# Designing a nanobody against the protease inhibitor Inh

How do we bind a surface that is both greasy and charged? Our site on Inh, a protease inhibitor from Rhodobacterales, sets aromatic side chains on strands beside loops bearing aspartates. A binder must cover the rings while accommodating the acids. Every structure and binding effect here is inferred by computation, not observed.

Target sequence: MMRCLVACLICAATPLWAEEPLDGAAFEARVTGKTLTFQVQGQSYGAEQYLPGRRVIWAFDGGPCHAGHWFEPDPGRICFRYDHDPGDLQCWAFFDDGGQLRARFEGALPQDDLIEARRSPVPLACPGPDVGV

Starting nanobody: QVQLVESGGGLVQAGDSLRLSCAASGLTSSLFTTGWFRQAPGREREFVASIKGDGTTKYGTDSVKGRFAISRDNAKNTMYLQMNSLKPEDTAVYYCAAKFVGSGSNDWQYWGQGTQVTVSS

Modelled complex:
């Protein structure tokens, strides 16, 4: 009977973390209501606040905030469009690496992945009000 | 920390070609957009061209698009602006700039000090 196969598939998820990106539903469940900071090769990159309705607010450290949204045009392809630059679509794959998000820019090599450094329910602190926050 | 250094500026005649270089350090090549801006005396700084890490390009005006070509060499961490059929109107200080993916069109985070291009008629 197929019951042992289902249990084995659930138990065998641990070593597959780097090869299968999160789909949009899994990504949404993971990030919504949180602010995440990201690093690349140990260097601070930026922070993104994830709001209900797939809305986002992005900032580099000490930089202005930019509002936008994300969507999933294809399974596992998470794309961001920011209100101040709507013609510049940015697409990523997100991987769950032992409870930590890893983001790969479309077409980039793994060594350039963004790594989640911090996760917080506290809204992003925005020094300039480009978006009124 | 991130540094951008321009080279290749100079004095040329109208109709000549010139290649600008921008050497970058402290940036990962696949995560940022690099570009060229120019500023003529008494004018606002003008976007010339940009290139993403995946090779996608943008150009500021139709007159630039037909004459200028932006490229990058990720292995050397260097960006180039090939300028052909130069006109006196192209005379300006040319600035290399960079921004990470996720930045807005006007949120260029890193700037070089500029290189002078002078086109005499």
């Amino acid at each position: 009977m197929m019951r042992c196969l289902v249990a084995c598939l659930i138990c065998a998820a641990t070593p597959l973390w780097a090869e299968e990106p999160l789909d949009g539903a899994a990504f949404e469940a993971r990030v919504t209501g949180k602010t995440l900071t990201f690093q690349v090769q140990g260097q601070s990159y930026g922070a993104e606040q994830y709001l209900p309705g797939r809305r986002v607010i992005w900032a580099f450290d000490g930089g202005p905030c930019h509002a936008g949204h994300w969507f999933e045009p294809d399974p596992g392809r998470i794309c961001f469009r920011y209100d101040h630059d709507p013609g510049d679509l940015q697409c990523w794959a997100f991987f769950d690496d032992g409870g930590q998000l890893r983001a790969r820019f479309e077409g980039a090599l793994p060594q350039d992945d963004l790594i989640e450094a911090r996760r917080s329910p506290v809204p992003l602190a925005c020094p300039g009000p480009d978006v009124g926050v | 920390q991130v540094q951008l250094v321009e080279s290749g500026g100079g004095l040329v005649q109208a109709g000549d070609s010139l290649r600008l270089s921008c050497a970058a350090s402290g940036l990962t090549s696949s995560l940022f957009t690099t570009g060229w801006f120019r500023q003529a005396p008494g004018r606002e700084r003008e976007f010339v061209a940009s290139i993403k890490g995946d090779g996608t390009t943008k150009y500021g005006t139709d007159s630039v698009k037909g004459r200028f070509a932006i490229s990058r060499d990720n292995a050397k961490n260097t960006m180039y602006l090939q300028m052909n059929s130069l006109k006196p109107e192209d005379t300006a200080v040319y600035y290399c700039a960079a921004k990470f993916v996720g930045s807005g069109s006007n949120d260029w985070q890193y700037w070089g000090q500029g290189t002078q291009v002078t086109v005499s008629s």

Numbering runs sequentially along each chain, not by an antibody scheme. Each trial edits the best nanobody so far, the incumbent.

## Trial 1

With Ser30 to Leu in CDR1 and Lys99 to Ser in CDR3 applied, binding is presumably reduced. Ser30 originally rests against target Ala108 and hydrogen-bonds to target Asp112, while Lys99 grazes target Asp85. The variant cannot be placed reliably. Leucine lacks serine's hydroxyl, and a positive charge near an acid disappears, so either edit could be responsible. We keep the starting design.

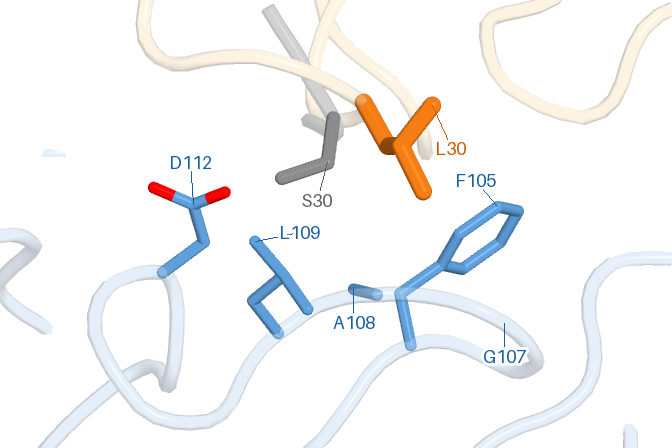
Ser30 to Leu near target Ala108, Leu109 and Asp112, with the old side chain gray, the new one orange and target residues blue. In every panel, a dashed line is a polar contact in that particular model; the text goes by what most predictions agree on, which may be fewer bonds.

## Trial 2

Once Val101 to Pro and Asp107 to Glu are introduced in CDR3, the nanobody is predicted to bind more tightly. Proline retains valine's contacts with target Trp92 and Phe105, though here it loses the Gln90 contact and a backbone hydrogen bond to Tyr45. Glu107 only brushes target His66, to which aspartate hydrogen-bonded.

Elsewhere, binder Leu31 leaves target Val40, but binder Ser30 adds hydrogen bonds to target Leu109 and Asp112. Proline may stiffen the loop usefully, though we cannot separate the edits. Both enter the incumbent.

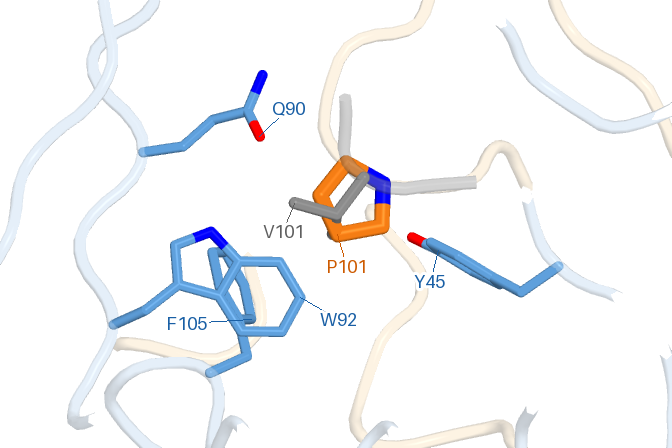
Val101 to Pro beside target Tyr45, Gln90, Trp92 and Phe105.

## Trial 3

After Ser29 to Tyr in CDR1, we expect about the same affinity. Both residues merely skim target Asp112, so the ring apparently finds nothing to cover. Serine stays.

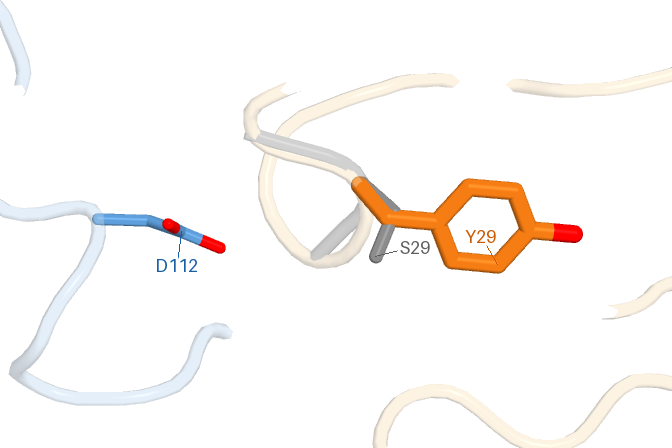
Ser29 to Tyr near target Asp112.

## Trial 4

The form carrying Asp54 to Tyr in CDR2, with Gly102 to Ser and Ser103 to Ile in CDR3, is predicted to grip less tightly. Tyr54 removes a charge close to target Glu106 and meets target Gly107 and Leu109. Ser102 makes a backbone hydrogen bond to target Gln90, which glycine only grazed, and Ile103 lies against target Phe60 as serine did. These contacts do not explain the loss. The incumbent stands.

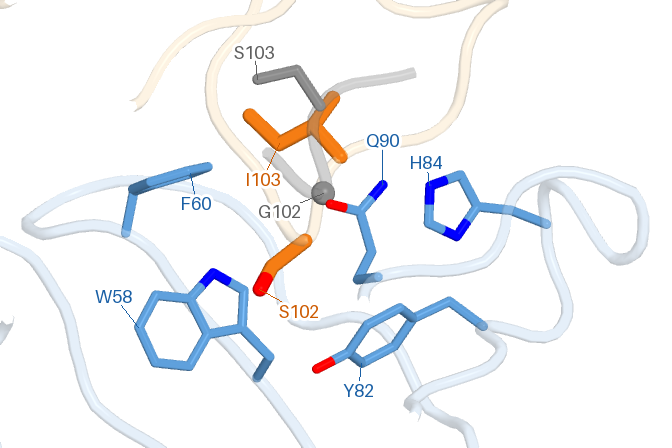
Gly102 to Ser and Ser103 to Ile among target Trp58, Phe60, Tyr82, His84 and Gln90.

## Trial 5

With Leu31 to Lys applied in CDR1, predicted binding falls sharply. Leucine nestles against target Tyr45, Trp92, Phe105 and Asp112, whereas the lysine variant has no dependable pose. Burying a charge among those rings probably costs more than the nearby acid can repay. We keep leucine.

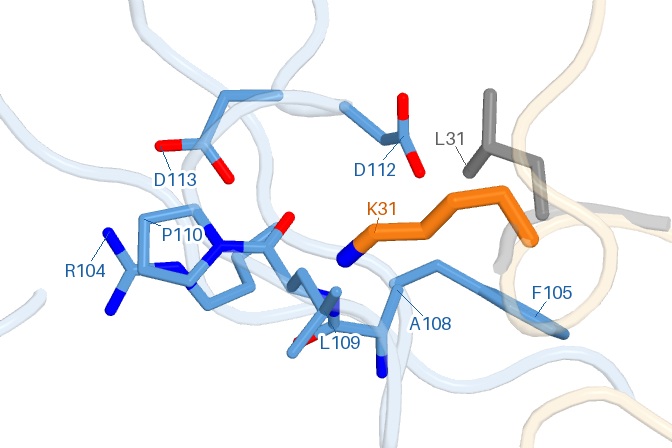
Leu31 to Lys, laid onto the earlier design's pose, near target Phe105, Ala108, Leu109 and Asp112.

## Trial 6

Once Phe32 to Arg is introduced in CDR1, we have a tighter binder in the model. Neither residue touches the target consistently, but binder Gln109 now settles against target Phe60. The effect may be indirect, perhaps through loop positioning. Arg32 joins the incumbent.

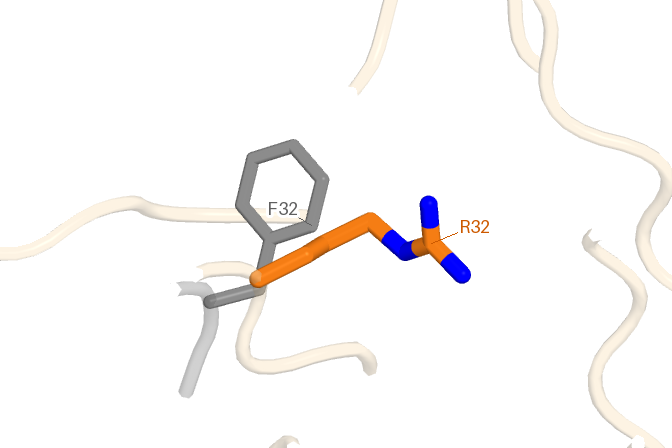
Phe32 to Arg, with no target residue close enough to draw.

## Trial 7

After Thr28 to Glu in CDR1, Lys58 to Arg in CDR2 and Gly104 to Met in CDR3, the binder shows a computed gain in affinity. Position 28 trades contacts with target Val40 and Asp112 for a backbone hydrogen bond to Gln41. Binder position 58 makes no lasting contact either way.

Where Gly104 only brushed the surface, methionine lies against target His66, Tyr82 and Asp85. A flexible, nonpolar chain plausibly fills unused space, although this trial does not isolate it. All three edits carry forward.

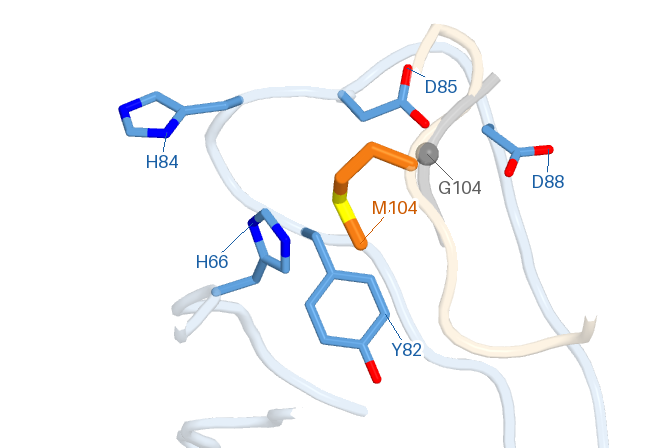
Gly104 to Met among target His66, Tyr82, His84, Asp85 and Asp88.

## Trial 8

The form with Glu28 to Thr and Ser103 to Ala is predicted to grip about as tightly as the incumbent. Threonine exchanges the bond to target Gln41 for one to Asp112. Alanine keeps serine's backbone bond to target Gln90 and adds contact with Phe60. Position 28 seems to have alternative partners, which hints that glutamate matters little to the previous gain. We adopt neither edit.

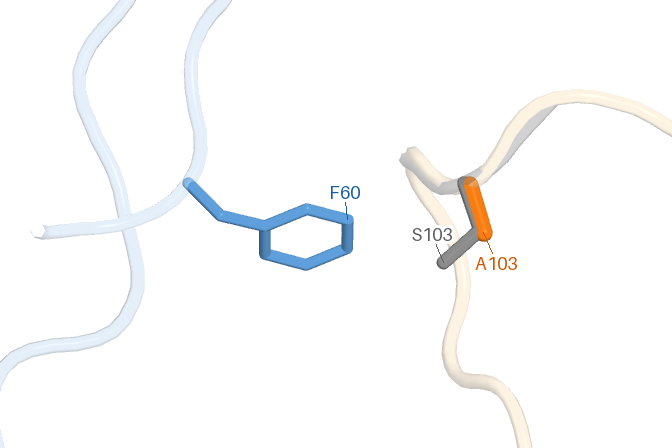
Ser103 to Ala beside target Phe60.

## Trial 9

With Ser105 to Arg applied in CDR3, binding is presumably weakened. Serine hydrogen-bonds to target Asp85 through both backbone and side chain. Arginine keeps the backbone bond, forms a salt bridge with Asp85 and reaches target Asp88. Why no benefit? Perhaps desolvating and ordering a long charged chain costs more than a compact hydroxyl does. Serine stays.

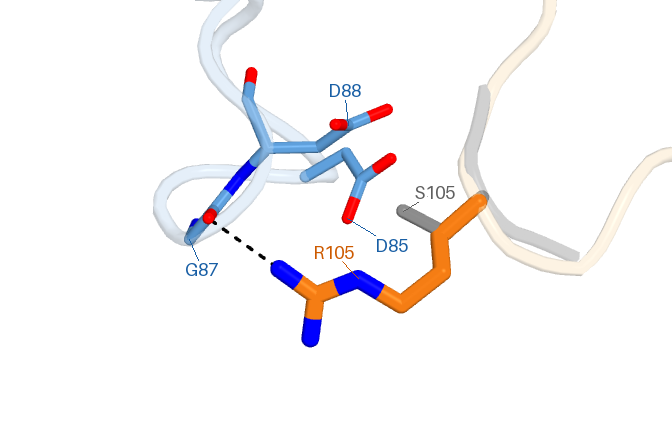
Ser105 to Arg near target Asp85, Gly87 and Asp88.

## Trial 10

Once Ser105 to Glu is introduced, the nanobody becomes a much weaker predicted binder. Both hydrogen bonds to target Asp85 vanish, leaving acid near acid, and repulsion is a likely cause. The pose shifts: binder Leu31 gains target Tyr45 and Trp92, but binder Pro101 loses its Trp92 contact and the backbone bond to Tyr45 that it makes in the incumbent. We discard the edit.

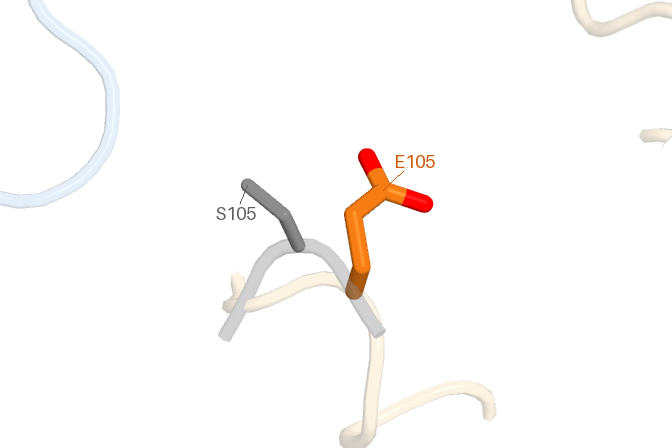
Ser105 to Glu, with the old binder laid onto the new pose and no target residue close enough to draw.

## Trial 11

After Ser105 to Glu and Asn106 to Asp in CDR3, we expect a loss in affinity. Glutamate again replaces the bonds to target Asp85 with like charges, while position 106 has no stable contact before or after. The pose moves, and binder Lys52 gains a salt bridge with target Asp88, which may soften the penalty. The incumbent remains.

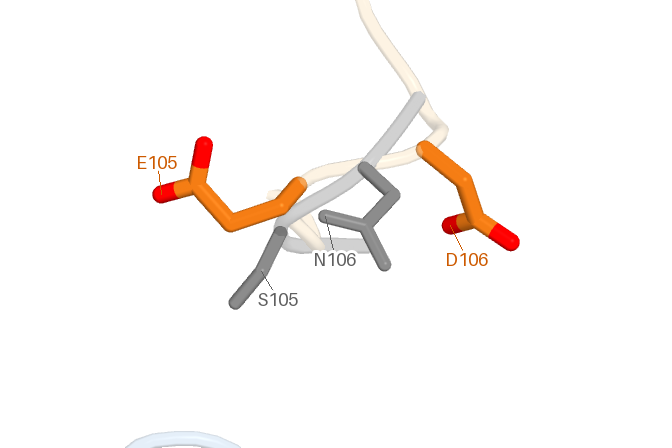
Ser105 to Glu and Asn106 to Asp, with the old binder laid onto the new pose and no target residue close enough to draw.

## Trial 12

The Ser103 to Ala form, now on its own, grips about equally well in the model. The backbone bond to target Gln90 survives, and the methyl group meets target Phe60. The hydroxyl appears dispensable, but with no clear gain we keep serine.

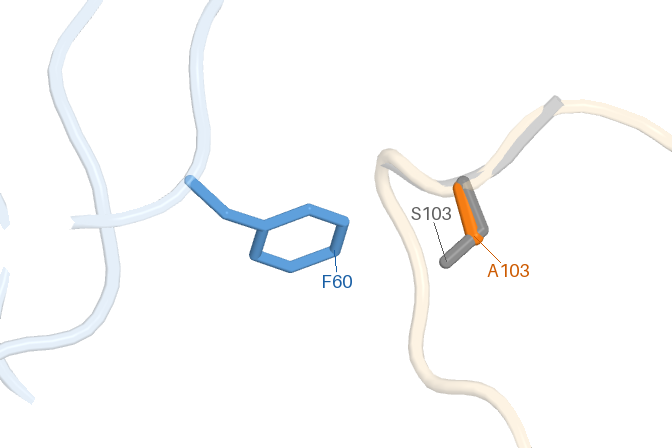
Ser103 to Ala next to target Phe60.

## Trial 13

With Phe100 to Leu and Ser105 to Glu applied in CDR3, predicted binding is reduced. Leucine touches target Tyr45 and Phe60, as phenylalanine does. Glu105 retains the backbone bond to target Asp85 but substitutes a like charge for the side-chain bond. Since glutamate is unfavorable alone, we cannot blame leucine. Neither edit is kept.

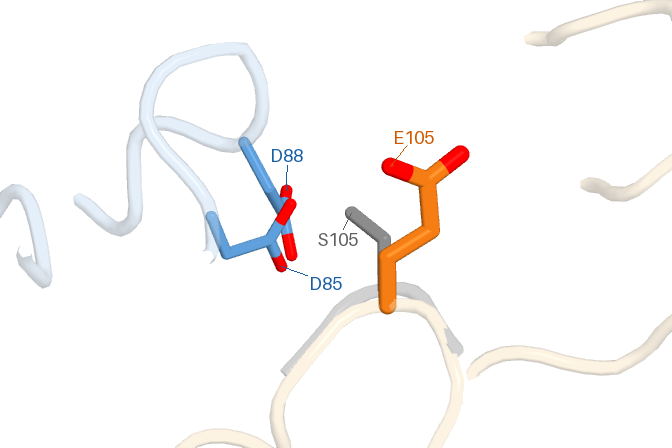
Ser105 to Glu near target Asp85 and Asp88.

## Trial 14

Once Leu31 to Met and Gly102 to Leu are introduced, the computed binding is weaker. In the incumbent, Leu31 touches target Phe105 and Asp112; methionine reaches Tyr45, Trp92 and Phe105. Leu102 preserves glycine's backbone bonds to target Trp58 and Gln90 and adds packing against both, plus Tyr82 and Trp92. The richer contacts leave the loss unexplained, though replacing glycine might strain the loop. The incumbent holds.

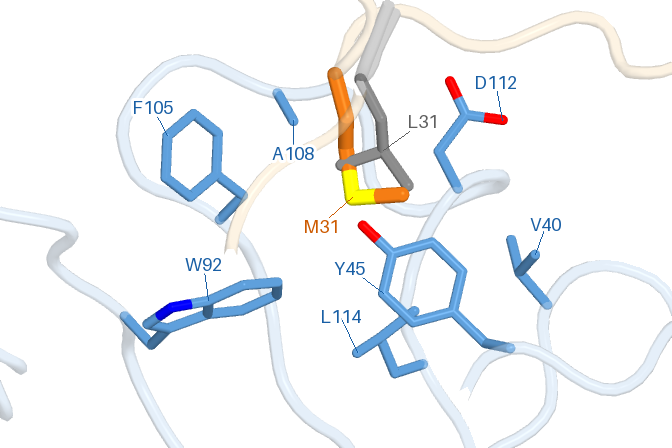
Leu31 to Met among target Val40, Tyr45, Trp92, Phe105 and Asp112.

## Trial 15

After Glu28 to Thr, Ser103 to Ala and Ser105 to Glu, the binder shows a large predicted loss in affinity. Thr28 leaves target Gln41 for Asp112, Ala103 touches target Phe60 but loses the Gln90 bond, and Glu105 sits near target Asp85 without bonding. Binder Pro101 and Gly102 also lose their backbone bonds to target Tyr45 and Trp58. The first two edits are neutral together, so glutamate is the likely cause. We keep none.

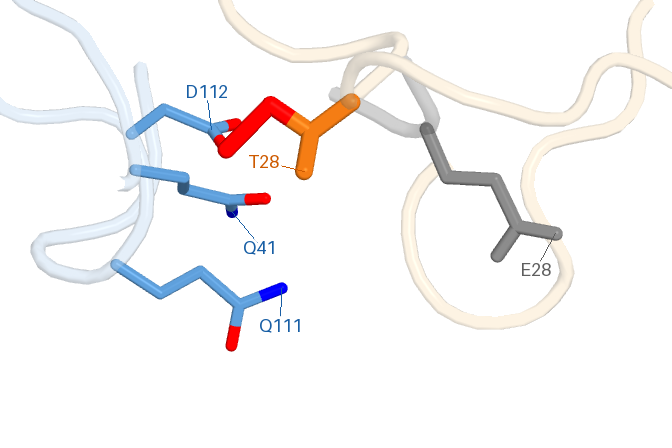
Glu28 to Thr near target Gln41, Gln111 and Asp112.

## What this target wants

The best design comes from trial 7 and carries Thr28 to Glu, Phe32 to Arg, Lys58 to Arg, Val101 to Pro, Gly104 to Met and Asp107 to Glu. It is predicted to bind far better than the start, with moderate confidence in the interface.

Final nanobody: QVQLVESGGGLVQAGDSLRLSCAASGLESSLRTTGWFRQAPGREREFVASIKGDGTTRYGTDSVKGRFAISRDNAKNTMYLQMNSLKPEDTAVYYCAAKFPGSMSNEWQYWGQGTQVTVSS

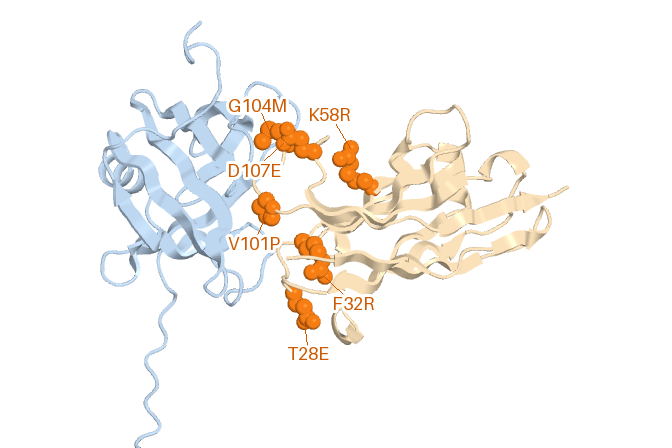
The final complex, with the target pale blue, the binder pale orange and side chains that differ from the start as orange spheres.

The predictions favor nonpolar cover for the target's rings: binder Leu31 against Phe105, Phe100 against Tyr45 and Phe60, Pro101 against Trp92 and Phe105, and Met104 against His66 and Tyr82. They favor small hydroxyl residues at the acids, with binder Ser30 bonding to target Asp112 and binder Ser105 to target Asp85. Binder positions 102 and 103 bond through their backbones and seem best kept small, although larger residues are tried only in combination. Arginine is favored at binder position 32, without direct contact.

The models disfavor lysine at binder position 31 and either charge tried at 105, especially the negative one. They also caution against assuming that added contacts, even a salt bridge, make a better design.